# Mutating a nanobody against a Neisseria HEPN domain protein

The target was a HEPN domain-containing protein from Neisseria, or possibly one domain of it. The nanobody's site covered the end of a helix and the loop after it. All structures and binding effects here came from computation, so experiments might show something different.

Target sequence: MIDPKDFVDSAKTMIGENEIGNRNAVSRMYYGVYHTGLQFAFNCLGFTYTSGYSMHKQLIDFFKQQNRRDLKVIGRQMEKLRNARNEADYTLETYVSPEDAKLDLRMAFQTISQIQQLQERP

Starting nanobody: QGQLVESGGGLVQPGGSLRLSCADAGSGIGKDVVAWYRQAPGKERELVANILYNDNTNYADFVKGRFTISRDNAKSTLYLQMNSLKPEDTAMYYCARSRLRGTSITTYWGQGTRVTVSA

Numbering is sequential along each chain and follows no antibody scheme. At the start, the binder's Val33 (CDR1) and its Ser98, Leu100 and Ile105 (CDR3) gathered around target Phe42. Thr103 lay against target Tyr34 and Leu38, while Leu52 and Tyr53 (CDR2) covered target Asn43 through Gly46.

## Gly102 to Leu, Ile105 to Asp

Changing Gly102 to Leu and Ile105 to Asp was predicted to weaken binding relative to the start. Gly102 had grazed target His35 and Leu38, and Ile105 had rested against Phe42, Phe47 and Tyr49. A charge probably suited that aromatic patch poorly, but this candidate could not be placed reliably.

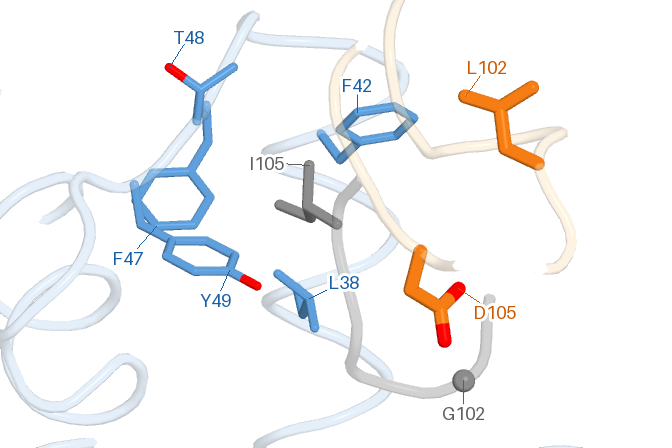
Ile105 to Asp and Gly102 to Leu, overlaid on the earlier pose near target Leu38, Phe42 and Tyr49, with old side chains gray, new ones orange and target residues blue. These views use one predicted model apiece and draw its polar contacts as dashes; the text goes by what most predictions agree on, which may be fewer bonds.

## Tyr53 to Lys

Tyr53 to Lys was predicted to strengthen binding and was carried forward. Both residues lay against target Asn43 and made the same backbone-to-backbone hydrogen bond with it, so the contacts did not explain the gain.

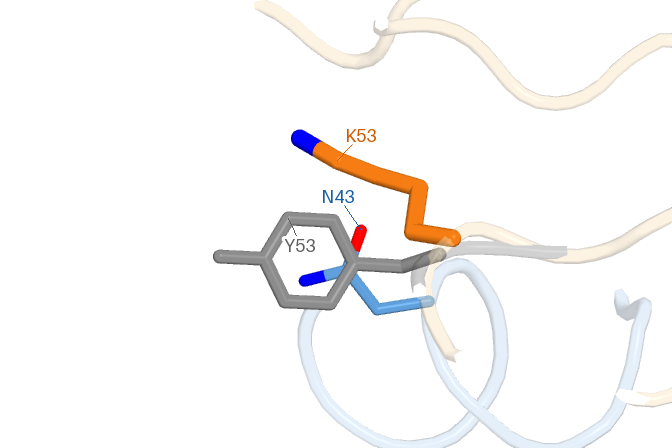
Tyr53 to Lys beside target Asn43.

## Thr103 to Asp, Ser104 to Val

Together, Thr103 to Asp and Ser104 to Val strengthened predicted binding, and both were kept. Thr103 had contacted target Tyr34 and Leu38, with a backbone hydrogen bond to Tyr49. Asp103 retained only Tyr34 but hydrogen-bonded to it, a natural pairing for carboxylate and tyrosine. Val104 brushed target Tyr49, where serine had made no lasting contact. Either mutation could have helped.

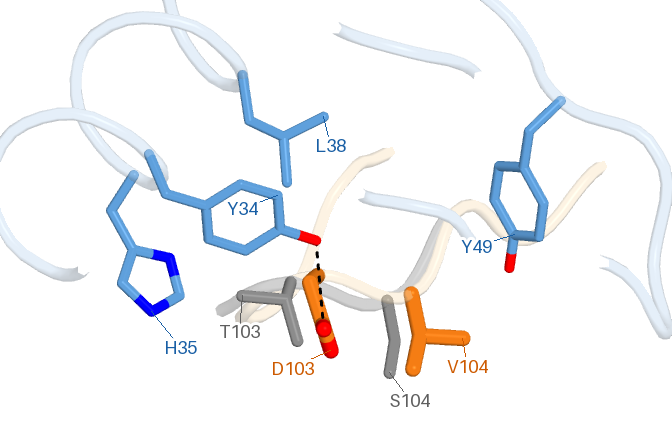
Thr103 to Asp and Ser104 to Val near target Tyr34, His35, Leu38 and Tyr49.

## Asn54 to Asp, Asp103 to Pro

The candidate with Asn54 to Asp and Asp103 to Pro was predicted to weaken binding greatly. In CDR2, Asn54 had rested on target Cys44, which Asp54 only skimmed. Pro103 exchanged target Tyr34 for His35 and a backbone hydrogen bond to Tyr49. Losing the Tyr34 bond may have contributed.

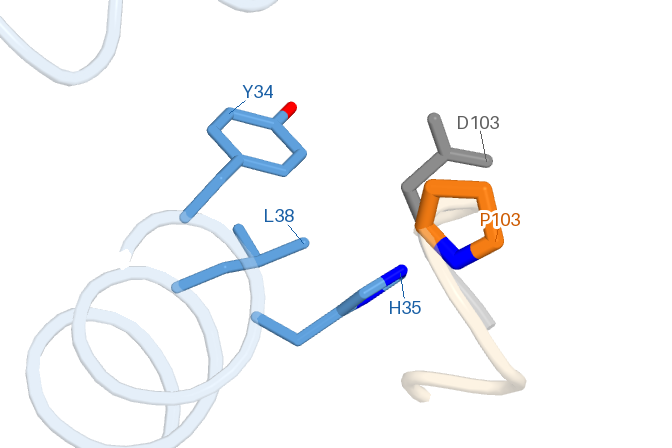
Asp103 to Pro near target Tyr34, His35 and Leu38.

## Arg99 to Trp, Val104 to Ile

With Arg99 to Trp and Val104 to Ile, predicted binding was essentially unchanged, and neither was kept. Before and after, these CDR3 positions only grazed target Phe42 and Tyr49, respectively, so the added hydrophobic surface apparently found little to cover.

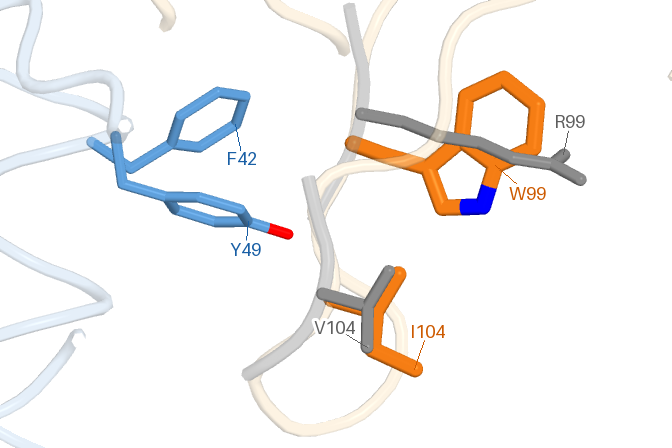
Arg99 to Trp and Val104 to Ile near target Phe42 and Tyr49.

## Asn54 to Val

On its own, Asn54 to Val was predicted to weaken binding. Valine preserved the contact with target Cys44, leaving no obvious cause. A side chain branched close to the backbone may have suited this loop less well.

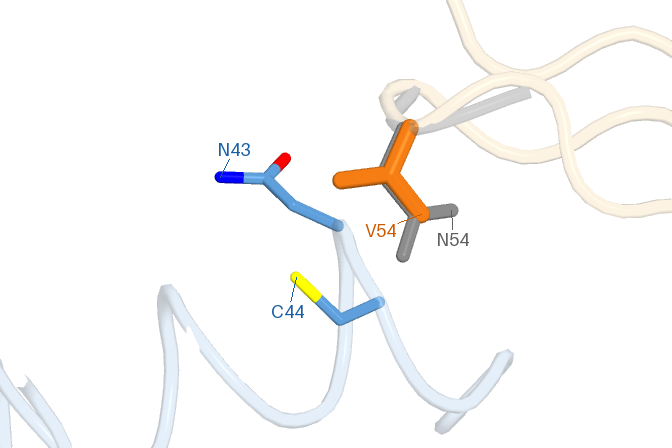
Asn54 to Val beside target Asn43 and Cys44.

## Asn54 to Thr, Arg99 to Gly

Pairing Asn54 to Thr with Arg99 to Gly weakened predicted binding. Their respective contacts with target Cys44 and Phe42 persisted, and binder Asp103 even gained target His35. Threonine branches like valine, and glycine can loosen a loop, so the cost may have been conformational.

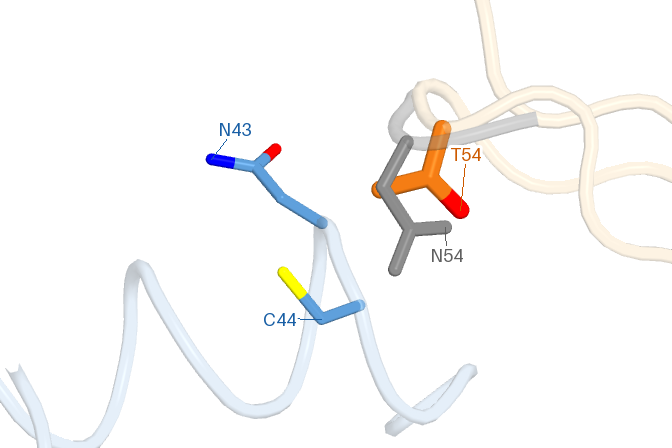
Asn54 to Thr beside target Asn43 and Cys44.

## Asn58 to Gln, Ser98 to Leu

Asn58 to Gln with Ser98 to Leu was predicted to strengthen binding, and this candidate became the best design so far. In CDR2, Asn58 had made no consistent contact, whereas glutamine, one carbon longer, hydrogen-bonded to the backbone of target Leu45. Leu98 met target Phe42 as serine had, presumably offering the ring more nonpolar surface.

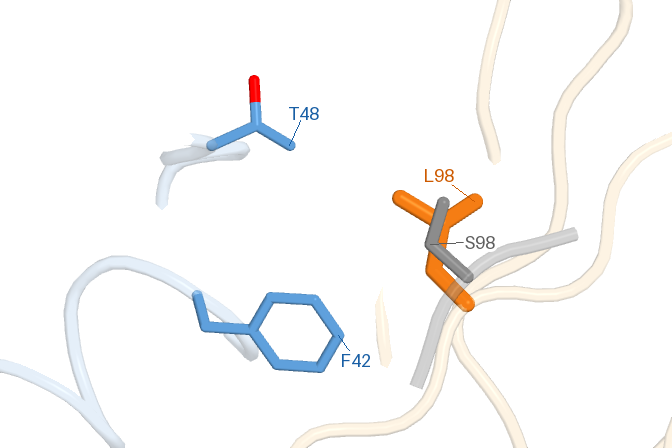
Ser98 to Leu near target Phe42 and Thr48.

## Leu100 to Ile, Asp103 to Val

Predicted binding weakened sharply with Leu100 to Ile and Asp103 to Val. Leu100 had spanned target Leu38, Gln39 and Phe42, but isoleucine missed Gln39. Asp103, which by then lay against target Tyr34 and Met55, gave way to a valine touching Tyr34 and Leu38. Altered shape or lost charge could have been responsible.

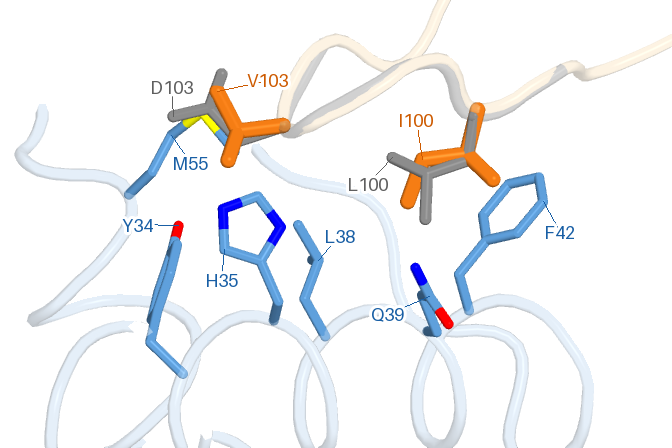
Asp103 to Val and Leu100 to Ile near target Tyr34, Leu38, Gln39, Phe42 and Met55.

## Gln58 to Gly, Asp103 to Ser

Mutating Gln58 to Gly and Asp103 to Ser was predicted to weaken binding. Glycine lost the hydrogen bond to target Leu45. Serine gave up target Tyr34 and Met55 for a backbone hydrogen bond to Tyr49, which apparently did not cover the combined losses.

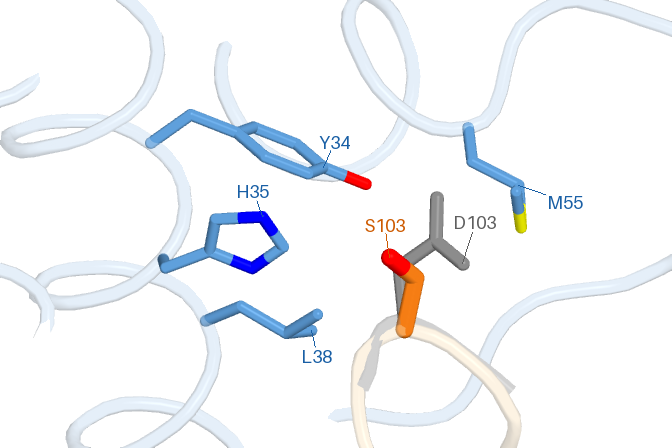
Asp103 to Ser near target Tyr34, His35, Leu38 and Met55.

## Asp103 to Tyr, Ile105 to Trp

Asp103 to Tyr plus Ile105 to Trp was predicted to weaken binding substantially. Tyr103 left target Tyr34 and scarcely reached Met55. Ile105 had contacted target Phe42, Thr48 and Tyr49; tryptophan added Phe47 and Met55 but lost a backbone hydrogen bond to Tyr49. Binder Leu100 also slipped off target Gln39, suggesting that the larger rings crowded CDR3.

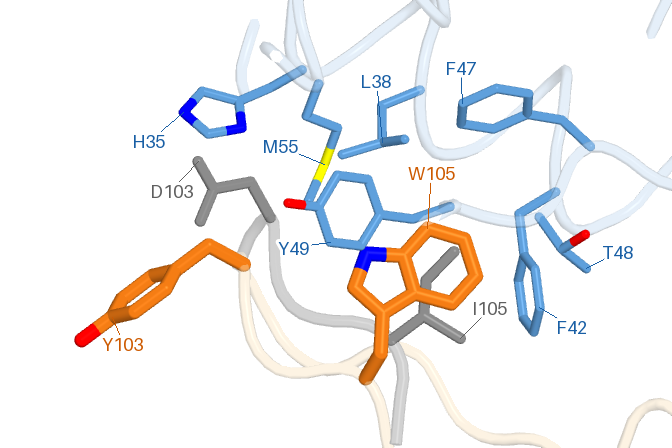
Ile105 to Trp and Asp103 to Tyr near target Phe42, Phe47, Tyr49 and Met55.

## Gln58 to Tyr, Ile105 to Trp

Combining Gln58 to Tyr with Ile105 to Trp greatly weakened predicted binding. The nanobody shifted: Tyr58 met target Tyr95 instead of Leu45, and Trp105 left the Phe42 patch for target Lys12, Ile15 and Lys102. The original arrangement probably could not accommodate one or both rings.

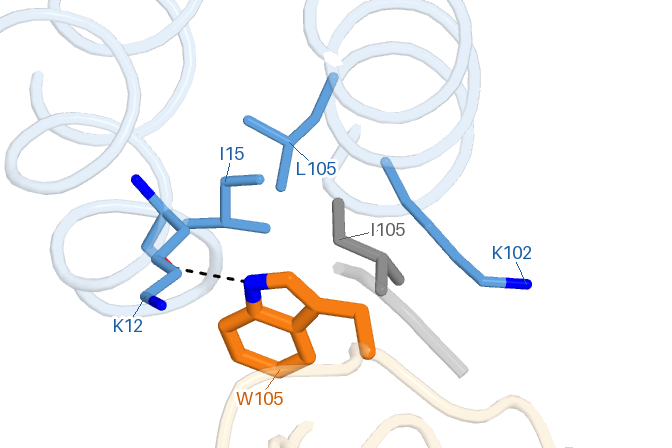
Ile105 to Trp near target Lys12, Ile15, Lys102 and Leu105, with the previous binder overlaid on the new pose.

## Leu52 to Gly

The single mutation Leu52 to Gly was predicted to weaken binding. Leucine had covered target Cys44, Leu45 and Gly46, while glycine merely brushed Asn43. Binder Val33 gained target Asn43, and binder Gln58 traded its hydrogen bond to Leu45 for simple contact. Leucine likely supplied both packing and support for that bond.

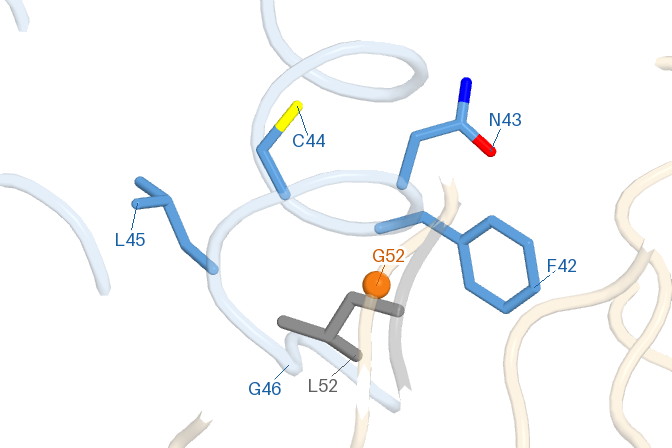
Leu52 to Gly beside target Phe42 through Gly46.

## Leu52 to Glu, Leu100 to Phe

Much weaker binding was predicted for Leu52 to Glu with Leu100 to Phe. The leucines had covered target Cys44 through Gly46 and the helix around Gln39, respectively. No dependable pose emerged, so a misplaced charge and an oversized ring remained only plausible causes.

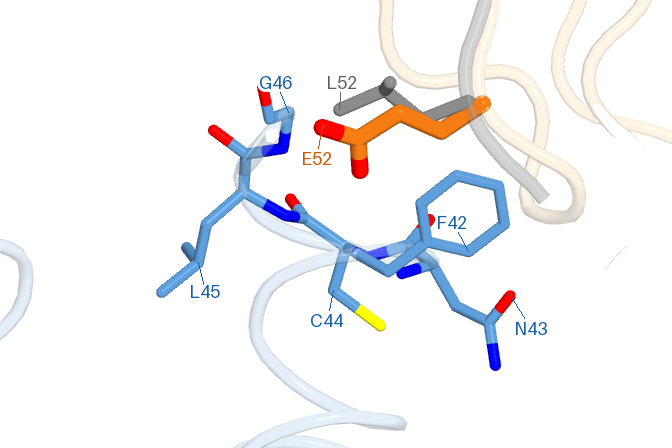
Leu52 to Glu, overlaid on the earlier pose beside target Phe42 through Gly46.

## Gln58 to Asn, Leu100 to Phe

Returning Gln58 to Asn while changing Leu100 to Phe was predicted to weaken binding severely. The old residues had engaged target Leu45 and the helix face, but their replacements could not be placed with confidence. Both Phe100 candidates shared this problem, which cast suspicion on the ring without isolating it.

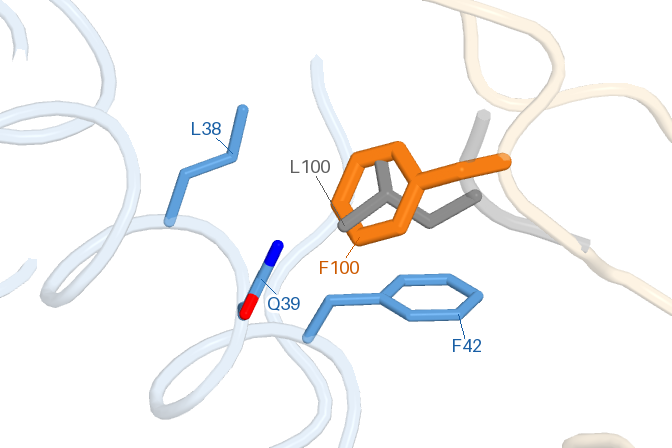
Leu100 to Phe near target Leu38, Gln39 and Phe42.

## Val33 to Tyr, Asn54 to Met

Val33 to Tyr and Asn54 to Met left predicted binding about level with the best design so far, which was retained. Tyr33 kept target Phe42, added Gly46 and Thr48, and hydrogen-bonded to the Gly46 backbone. Binder Asn56 gained a hydrogen bond to the backbone of target Cys44, but Met54 touched that residue more lightly than Asn54 had. Gains and losses may have cancelled.

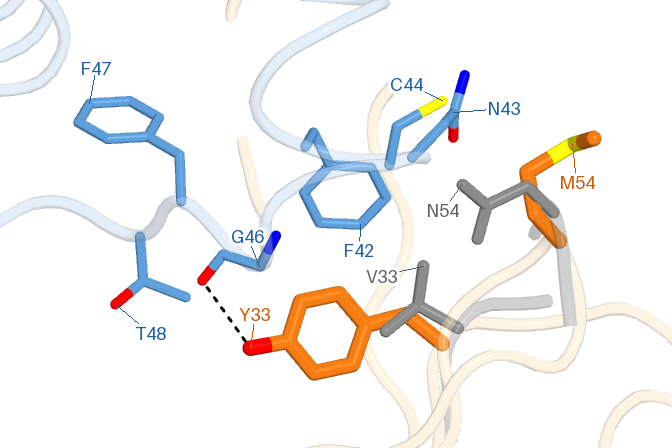
Val33 to Tyr and Asn54 to Met near target Phe42, Cys44, Gly46 and Thr48.

## Arg99 to His, Leu100 to Val

Arg99 to His with Leu100 to Val was predicted to weaken binding by a wide margin. Position 99 still grazed target Phe42, and Val100 still met Leu38, Gln39 and Phe42, so the contacts offered no explanation. The shorter valine may have fitted less snugly.

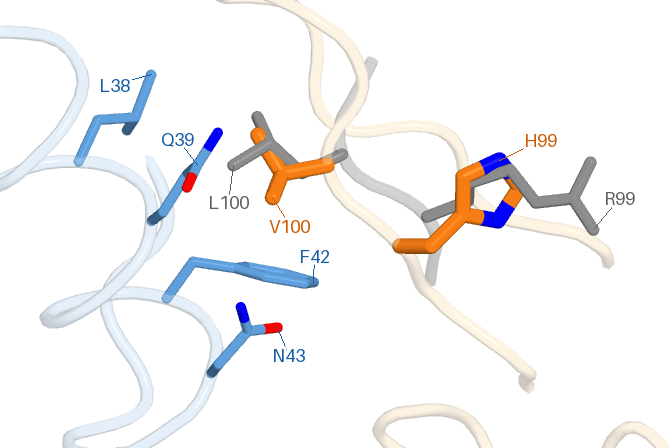
Leu100 to Val and Arg99 to His near target Leu38, Gln39, Phe42 and Asn43.

## The overall best design and the target's preferences

The best design carried Tyr53 to Lys, Asn58 to Gln, Ser98 to Leu, Thr103 to Asp and Ser104 to Val. It was predicted to bind far more strongly than the start, through a confidently modelled interface.

Final nanobody: QGQLVESGGGLVQPGGSLRLSCADAGSGIGKDVVAWYRQAPGKERELVANILKNDNTQYADFVKGRFTISRDNAKSTLYLQMNSLKPEDTAMYYCARLRLRGDVITTYWGQGTRVTVSA

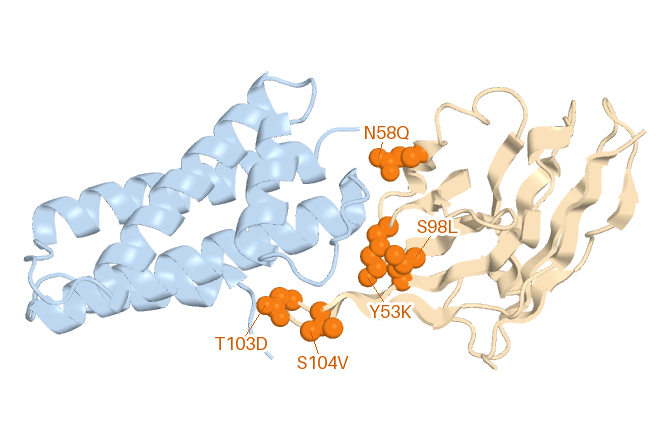
The final complex, with the target pale blue, the binder pale orange and side chains that differ from the start as orange spheres.

The predictions favored aliphatic side chains around target Phe42, supplied by binder Val33, Leu98, Leu100 and Ile105, with Leu52 covering target Cys44 through Gly46. Around that core they favored polar residues: Lys53 at target Asn43, Asn54 at Cys44, Gln58 reaching the Leu45 backbone, and Asp103 against Tyr34 and Met55.

They disfavored removing the Leu52 side chain or placing valine, and possibly threonine, at position 54. Every candidate that replaced Leu100, Asp103 or Ile105 also fared worse, though always alongside a second mutation. On that evidence, the choices to avoid were acidic residues at binder positions 52 and 105 and large rings at 100, 103 and 105.